The starting design is an antibody Fv that sits against helices, strands and a loop of the NADH dehydrogenase transcriptional regulator from Gammaproteobacteria.

Target sequence: MEKRLPGLDLDALRSFVTGMECGSFAQAALRLSRSTSAVSAQLKKLESQCGAALVTKQGRHLVLTAEGEKLMSYARRLLALQ

Starting design: VH: EVQLVQSGAEVKKPGSSVKVSCKASGGSFRSSAISWVRQAPGQGLEWMGVIIRVTGRINYAQKFQGRVTITADESTSTAYMELSSLRSEDTAVYYCARRLISIEGGSRDYWGQGTLVTVSS VL: NFMLTQPHSVSESPGKTVTISCTRSSGNIGRGLVQWYQQRPGSAPTTVIYEGSNRPSGVPDRFSGSIDSSSNSASLTISGLKTEDEADYYCQSDDSGNLIRVFGGGTKLTVL

In silico complex, binder last:
């Protein structure tokens, strides 16, 4: 579950969850009052820490990768404790 | 090719429950937010709740909290809405509406054809 | 939560232009995803505008949407009115990203 999670940035996790729930990372940036570049950087940081892509394109839509699914499950629980 | 096909009309007695299905095709079901919206005869649209598939998060409108249950079955790409303790004022057309995650920020809603639920003695 | 207020009805002649307003009671309408739906009698709603100003494929370009932050409102404008545009129109906005959705009361458009 959380094998590569030590040191993960809670703000980056919030951007990841918010982006997938809102339907886009551009909307997550708006909702979180961050620039789109900041949200993109946060996603890239998470992907680096996880060693894999978290989101991939399927046609016009975004889907979670296998690693994205694992991180989503963990992040959702972690953020609910805050 | 996004389509939503709902279950057929139902006639129910007061005090019973109804469960309406909404089968989605096209796009990734996992990447869907599916809302349920009802419309009583001659009235406007009333939001009941939503299930967000990618996170599993469910949220209900306060009016229906405690009476509505929204679920989904990934293997059949089907969402369900169950409304309990039916009363005559629950007579309405029940719609599902689907929104897919998009690259560029949100997407349009796609609507099911509606399911008439009639609650009468 | 917030409310979305629409005029109960509007009417206008064929060929003319109508604007239907949707005013948000609190918060910032520009931060929500504003959708507009058309519903003809006996039919399911269909989306005519999404995210304030975008048209789905197949919706005529005489349908347009806009946001006015100073009045905290959204508008649906239909130019070149046709009798087939006679329908109920609903605005909808979100507050918490897909988690809470609020509908306006609807506007009955009559094309004389």
């Amino acid at each position: 579950m959380e094998k590569r999670l030590p040191g993960l940035d809670l703000d980056a996790l919030r951007s990841f969850v918010t982006g997938m729930e809102c339907g886009s990372f551009a909307q997550a940036a708006l909702r979180l009052s961050r620039s789109t570049s900041a949200v993109s950087a946060q996603l890239k940081k998470l992907e680096s820490q996880c060693g894999a892509a978290l989101v991939t394109k399927q046609g016009r839509h975004l889907v979670l990768t296998a690693e994205g699914e694992k991180l989503m499950s963990y992040a959702r629980r972690l953020l609910a404790l805050q | 090719e996004v389509q939503l096909v709902q279950s057929g009309a139902e006639v129910k007695k007061p005090g019973s429950s109804v469960k309406v299905s909404c089968k989605a095709s096209g796009g990734s079901f996992r990447s869907s937010a599916i809302s349920w919206v009802r419309q009583a005869p001659g009235q406007g649209l009333e939001w009941m709740g939503v299930i967000i598939r990618v996170t599993g998060r469910i949220n209900y409108a306060q009016k229906f909290q405690g009476r509505v249950t929204i679920t989904a079955d990934e293997s059949t790409s089907t969402a369900y809405m169950e409304l309990s303790s039916l009363r005559s004022e629950d007579t309405a057309v029940y719609y599902c509406a689907r929104r897919l995650i998009s690259i560029e920020g949100g997407s349009r809603d796609y609507w099911g054809q509606g399911t008439l639920v009639t609650v009468s003695s | 939560n917030f409310m979305l207020t629409q005029p109960h009805s509007v009417s206008e002649s064929p060929g003319k232009t109508v604007t239907i307003s949707c005013t948000r009671s609190s918060g910032n309408i520009g931060r929500g995803l504003v959708q507009w739906y058309q519903q003809r009698p006996g039919s399911a709603p269909t989306t005519v505008i999404y995210e304030g100003s975008n048209r789905p494929s197949g919706v005529p370009d005489r349908f347009s949407g806009s946001i006015d932050s100073s009045s905290n409102s959204a508008s649906l404008t239909i130019s070149g009115l046709k009798t087939e545009d006679e329908a109920d129109y609903y605005c909808q906005s979100d507050d918490s990203g897909n988690l809470i959705r609020v509908f306006g009361g609807g506007t009955k458009l009559t094309v004389l």

Antibody residues are marked HC (heavy chain) or LC (light chain), and unmarked residues are the target's. Numbering runs sequentially along each chain.

CDR-H2 lies against the helical residues Met20, Glu21, Met72 and Arg76, while CDR-H3 reaches from Gly23 to the strand around Leu62. CDR-H1 meets that strand and Glu69, and the light chain touches Glu21, Gln27 and Arg31.

Each step changes the best design so far, called the parent, and is ranked against it. All structures and shifts in binding here are computed, not measured.

## Step 1: HC 100 and LC 97

HC Leu100 rests against His61, and LC Gly97 grazes Cys22 and Arg31. What follows from changing HC Leu100 to Ser and LC Gly97 to Trp?

Prediction: The variant ranks far worse and cannot be placed reliably on the target. Losing leucine's nonpolar contact or crowding in a tryptophan could be responsible.

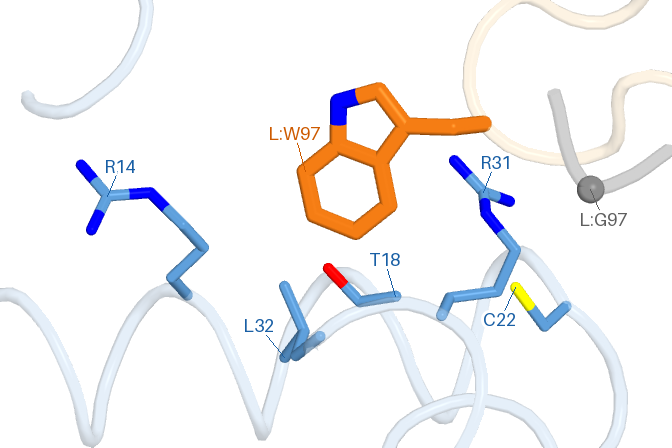
LC Gly97 to Trp, laid onto the parent's pose near Cys22 and Arg31, with the old residue gray, the new orange and the target blue. Only one of the repeated predictions is pictured each time, with dashes for its possible hydrogen bonds; only those that persist from model to model count as bonds in the text.

## Step 2: HC 55

HC Thr55 nestles among Glu21, Met72 and Arg76, hydrogen bonding to Glu21 and, through its backbone, to Arg76. How does HC Thr55 to Tyr fare?

Prediction: It ranks far worse, with no dependable pose. Tyrosine keeps a hydroxyl, but its ring probably overfills the space and carries that group away from Glu21.

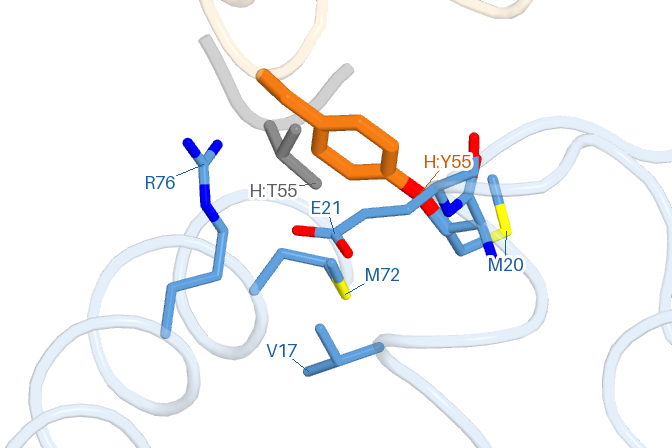
HC Thr55 to Tyr beside Glu21, Met72 and Arg76.

## Step 3: HC 106 and LC 97

HC Gly106 brushes Gly23 and Ser24, as LC Gly97 does Cys22 and Arg31. What about HC Gly106 to Ala with LC Gly97 to Tyr?

Prediction: The rank is about the same. The alanine adds a faint contact with Gln27, and the tyrosine only skims Arg31. A ring evidently fits at LC 97, which hints that losing HC Leu100 mattered in step 1.

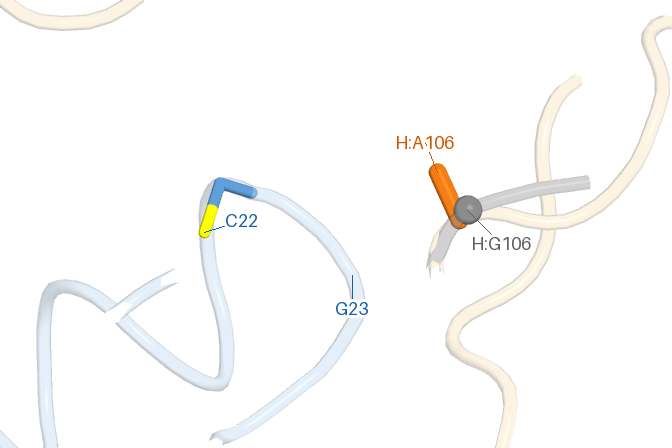
HC Gly106 to Ala near Cys22 and Gly23.

## Step 4: HC 105 and LC 96

HC Gly105 just reaches Ser24, and the backbone of LC Ser96 hydrogen bonds to Arg31. Where do HC Gly105 to Ile and LC Ser96 to Pro leave the design?

Prediction: It ranks worse, and its placement is uncertain. Both changes restrict the backbone, so either might distort its loop.

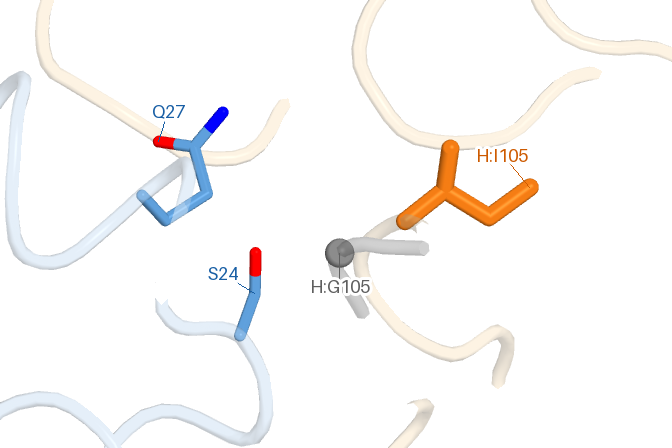
HC Gly105 to Ile near Ser24 and Gln27.

## Step 5: HC 55 and HC 105

HC Thr55 bonds to Glu21 and Arg76, while HC Gly105 grazes Ser24. What comes of HC Thr55 to Asp with HC Gly105 to Tyr?

Prediction: This pair ranks far worse and yields no trustworthy pose. Aspartate could favor Arg76, but repulsion from Glu21 may outweigh that. The tyrosine could also contribute.

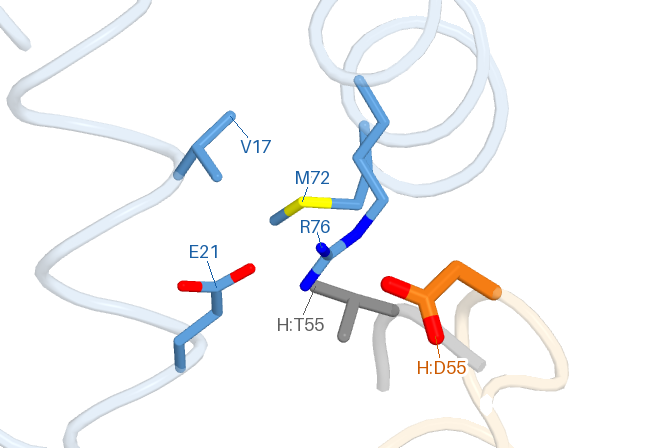
HC Thr55 to Asp among Glu21, Met72 and Arg76.

## Step 6: HC 103 and LC 98

HC Ile103 lies against Lys57, Arg60 and Leu62, sharing a backbone hydrogen bond with Arg60. LC Asn98 bonds to the Glu21 backbone. How do HC Ile103 to Phe and LC Asn98 to Leu compare?

Prediction: The variant ranks roughly level with the parent. Phenylalanine keeps the backbone bond and the packing with Lys57 and Leu62. Leucine bonds to Glu21 backbone to backbone and covers Glu21 through Gly23, but HC Thr55 loses its Glu21 bond. Gains and losses may cancel.

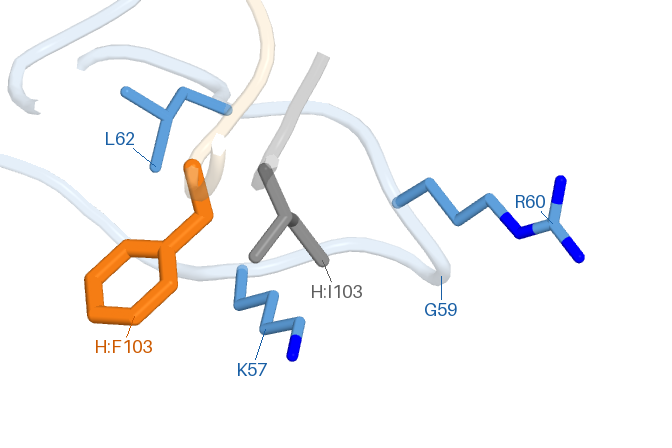
HC Ile103 to Phe beside Lys57, Arg60 and Leu62.

## Step 7: HC 31 and HC 105

HC Ser31 hydrogen bonds to the Leu62 backbone, and HC Gly105 skims Ser24. What is the effect of HC Ser31 to Asp plus HC Gly105 to Val?

Prediction: The design ranks worse, without a reliable pose. A charged aspartate cannot donate a hydrogen bond as serine can, and valine may stiffen CDR-H3. Either could explain it.

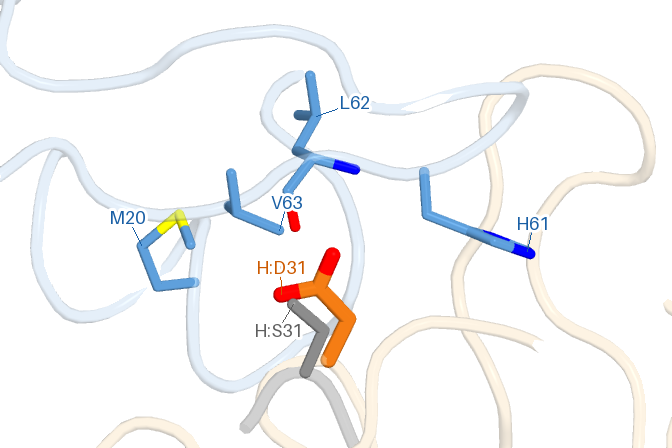
HC Ser31 to Asp, laid onto the parent's pose near His61, Leu62 and Val63.

## Step 8: HC 55 and HC 101

HC Thr55 contacts Glu21, Met72 and Arg76. HC Ile101 fits against Met20, Gly23 and Leu62, its backbone bonding to His61. What do HC Thr55 to Tyr and HC Ile101 to Ser do together?

Prediction: They rank far worse, and no clear pose emerges. The tyrosine already did similar harm alone, so the cost of shrinking the isoleucine is unknown.

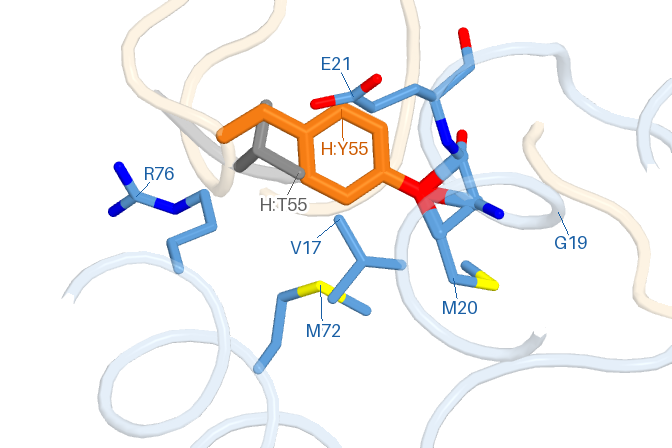
HC Thr55 to Tyr with Met20, Glu21, Met72 and Arg76.

## Step 9: HC 107 and LC 32

Neither HC Ser107 nor LC Gly32 touches the target consistently. What happens with HC Ser107 to Gly and LC Gly32 to Tyr?

Prediction: The variant ranks far better and becomes the parent. The glycine brushes Gly23 and Ser24, and the tyrosine brushes Gln27 and Leu30. The ring may help seat the light chain against that helix, but such light contacts do not explain so large a gain.

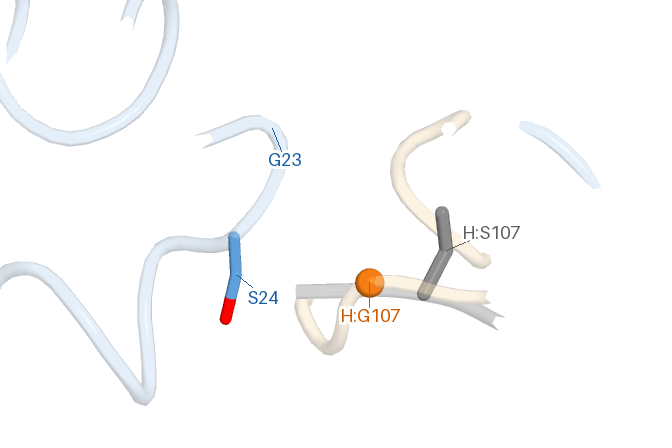
HC Ser107 to Gly near Gly23 and Ser24, with the old binder laid onto the new pose.

## Step 10: HC 102

In this parent, HC Ser102 makes only glancing contact with Arg60, His61 and Leu62. How does HC Ser102 to Gly rank?

Prediction: Far worse. The glycine grazes Gly23 and Leu62, while HC Ser31 loses a bond to the Leu64 backbone and HC Arg99 loses its packing against Gly23. Serine may help hold CDR-H3 in shape.

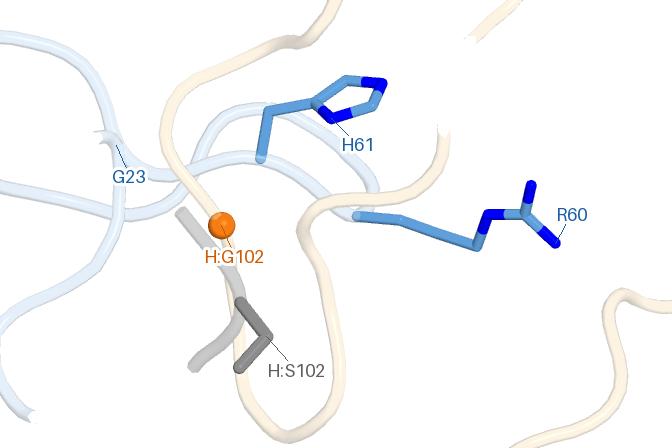
HC Ser102 to Gly near Gly23, Arg60 and His61.

## Step 11: HC 107 and HC 109

HC Gly107 lightly touches Gly23 and Ser24, and HC Asp109 has no lasting target contact. What results from HC Gly107 to Ser with HC Asp109 to Tyr?

Prediction: The design ranks better, and both changes are kept. The restored serine presses against Gly23, while the tyrosine stays off the target. HC Arg99 gains contact with Cys22 and a bond to the Glu21 backbone, and HC Ser31 shifts its bond from Leu64 to Leu62, though contacts with Phe25 and His61 are lost. The benefit may be indirect, through loop shape. The reversal also suggests that LC Tyr32 drove step 9.

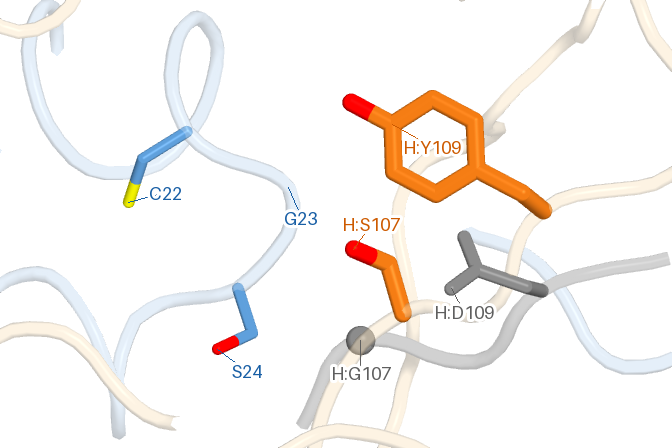
HC Gly107 to Ser and HC Asp109 to Tyr, with Cys22, Gly23 and Ser24.

## Step 12: HC 30 and HC 99

HC Arg30 forms a salt bridge with Glu69. HC Arg99 bonds to the Glu21 backbone and lies along Cys22 and Gly23. What about HC Arg30 to Asn with HC Arg99 to Leu?

Prediction: Together they rank far worse. Asparagine scarcely reaches Glu69, leucine retains only Gly23, and HC Thr55 loses its Met72 packing and Arg76 bond. The shorter, neutral side chains probably cannot replace arginine's polar contacts, though their separate costs are unknown.

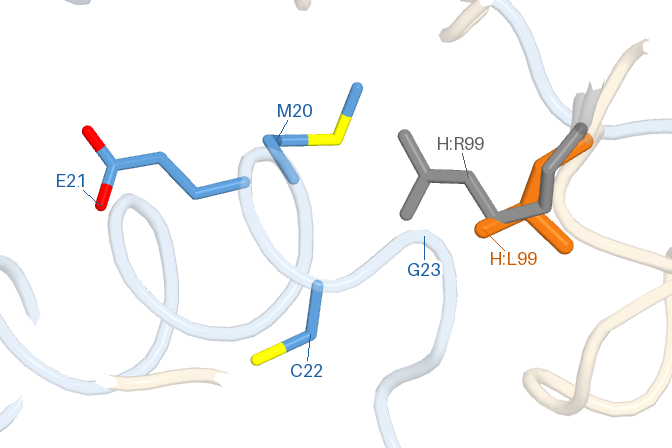
HC Arg99 to Leu beside Glu21, Cys22 and Gly23.

## Step 13: HC 102 and LC 31

HC Ser102 now shares a backbone hydrogen bond with Gly23. LC Arg31 leans on Leu30 and bonds to Ser33 and, by its backbone, to Gln27. How do HC Ser102 to Thr and LC Arg31 to Phe fare?

Prediction: They rank worse. Threonine loses the Gly23 bond and only brushes Arg60 through Leu62, while phenylalanine keeps just the Gln27 bond. HC Thr55 also loses its Glu21 bond. New contacts with Phe25 and Val63 apparently fail to compensate.

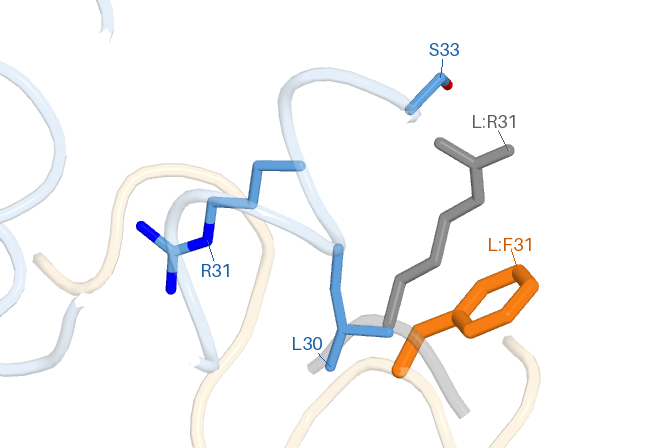
LC Arg31 to Phe near the target's Leu30, Arg31 and Ser33.

## Step 14: HC 28 and LC 33

HC Ser28 touches Val63 and bonds through its backbone to Gln58, while LC Leu33 rests on Leu30. What follows from HC Ser28 to Gly and LC Leu33 to Ile?

Prediction: The result ranks worse. Glycine keeps the Gln58 bond but gives up Val63, and isoleucine meets Gln27 instead of Leu30. HC Thr55 loses its Glu21 bond and Met72 packing, suggesting a wider shift that new CDR-H1 contacts do not offset.

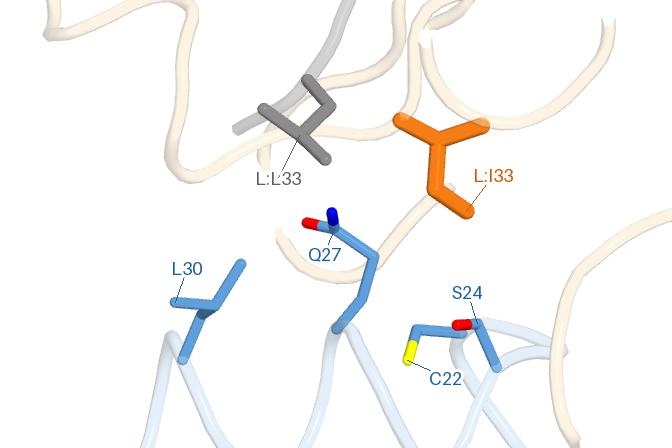
LC Leu33 to Ile near Gln27 and Leu30.

## Step 15: LC 51

LC Glu51 sits at the fringe of Cys22, Ser24 and Gln27. What does LC Glu51 to Met do?

Prediction: It ranks better and is carried forward. Methionine settles against Gln27, and HC Ser107 trades packing against Gly23 for a bond to its backbone. Some packing with Glu69 and Cys22 is lost. A flexible nonpolar side chain probably suits this uncharged patch better than a carboxylate with no partner.

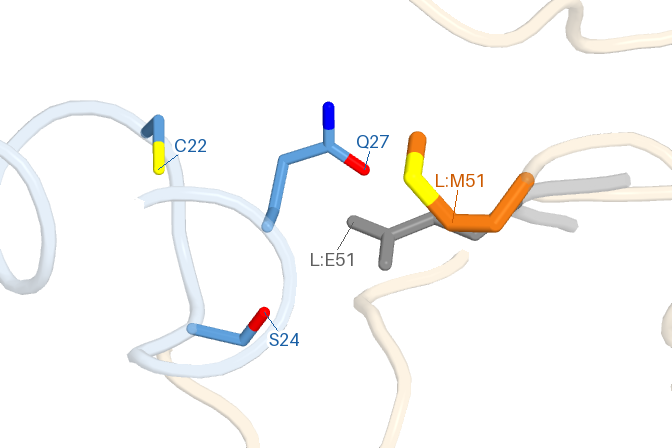
LC Glu51 to Met beside Cys22, Ser24 and Gln27.

## Step 16: HC 27

HC Gly27 makes slight contact with Gln58. How does HC Gly27 to Ile compare?

Prediction: This variant ranks worse. Isoleucine lies against Gln58 and His61, and HC Arg99 regains Cys22, but HC Ser107 loses its Gly23 bond. The contacts give no clear explanation, though CDR-H1 may need glycine's flexibility.

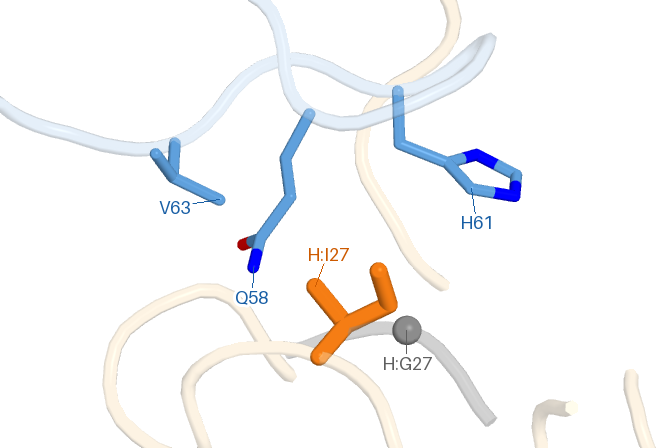
HC Gly27 to Ile near Gln58, His61 and Val63.

## What the predictions favor

The best design comes from step 15 and ranks far better than the start, with a confidently predicted interface. It carries LC Gly32 to Tyr, HC Asp109 to Tyr and LC Glu51 to Met.

Final design: VH: EVQLVQSGAEVKKPGSSVKVSCKASGGSFRSSAISWVRQAPGQGLEWMGVIIRVTGRINYAQKFQGRVTITADESTSTAYMELSSLRSEDTAVYYCARRLISIEGGSRYYWGQGTLVTVSS VL: NFMLTQPHSVSESPGKTVTISCTRSSGNIGRYLVQWYQQRPGSAPTTVIYMGSNRPSGVPDRFSGSIDSSSNSASLTISGLKTEDEADYYCQSDDSGNLIRVFGGGTKLTVL

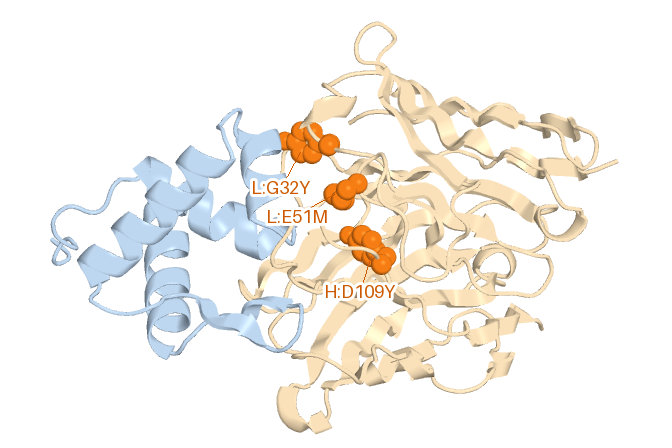
The final complex, with the target pale blue, the binder pale orange and side chains that differ from the start as orange spheres.

The predictions favor a small hydroxyl side chain at HC 55 beside Glu21, and arginines around the target's acidic residues: HC Arg57 pairs with Glu21, HC Arg99 bonds to its backbone, and HC Arg30 pairs with Glu69. Nonpolar side chains at HC 54, 100, 101 and 103 cover Met20 and the strand around Leu62. Serines at HC 31, 102 and 107 bond to the target's backbone.

On the light chain, they favor methionine at LC 51 against Gln27, LC Arg31 and LC Leu33 against Leu30, and tyrosine at LC 32 against the target's Arg31, which also pairs with LC Asp94.

They argue against a bulky ring at HC 55, glycine at HC 102 and isoleucine at HC 27. Less certainly, since these changes came in pairs, they disfavor aspartate at HC 31 or 55, larger residues at HC 105 and removing the interface arginines. Extra packing appears to help only when the surrounding hydrogen bonds survive.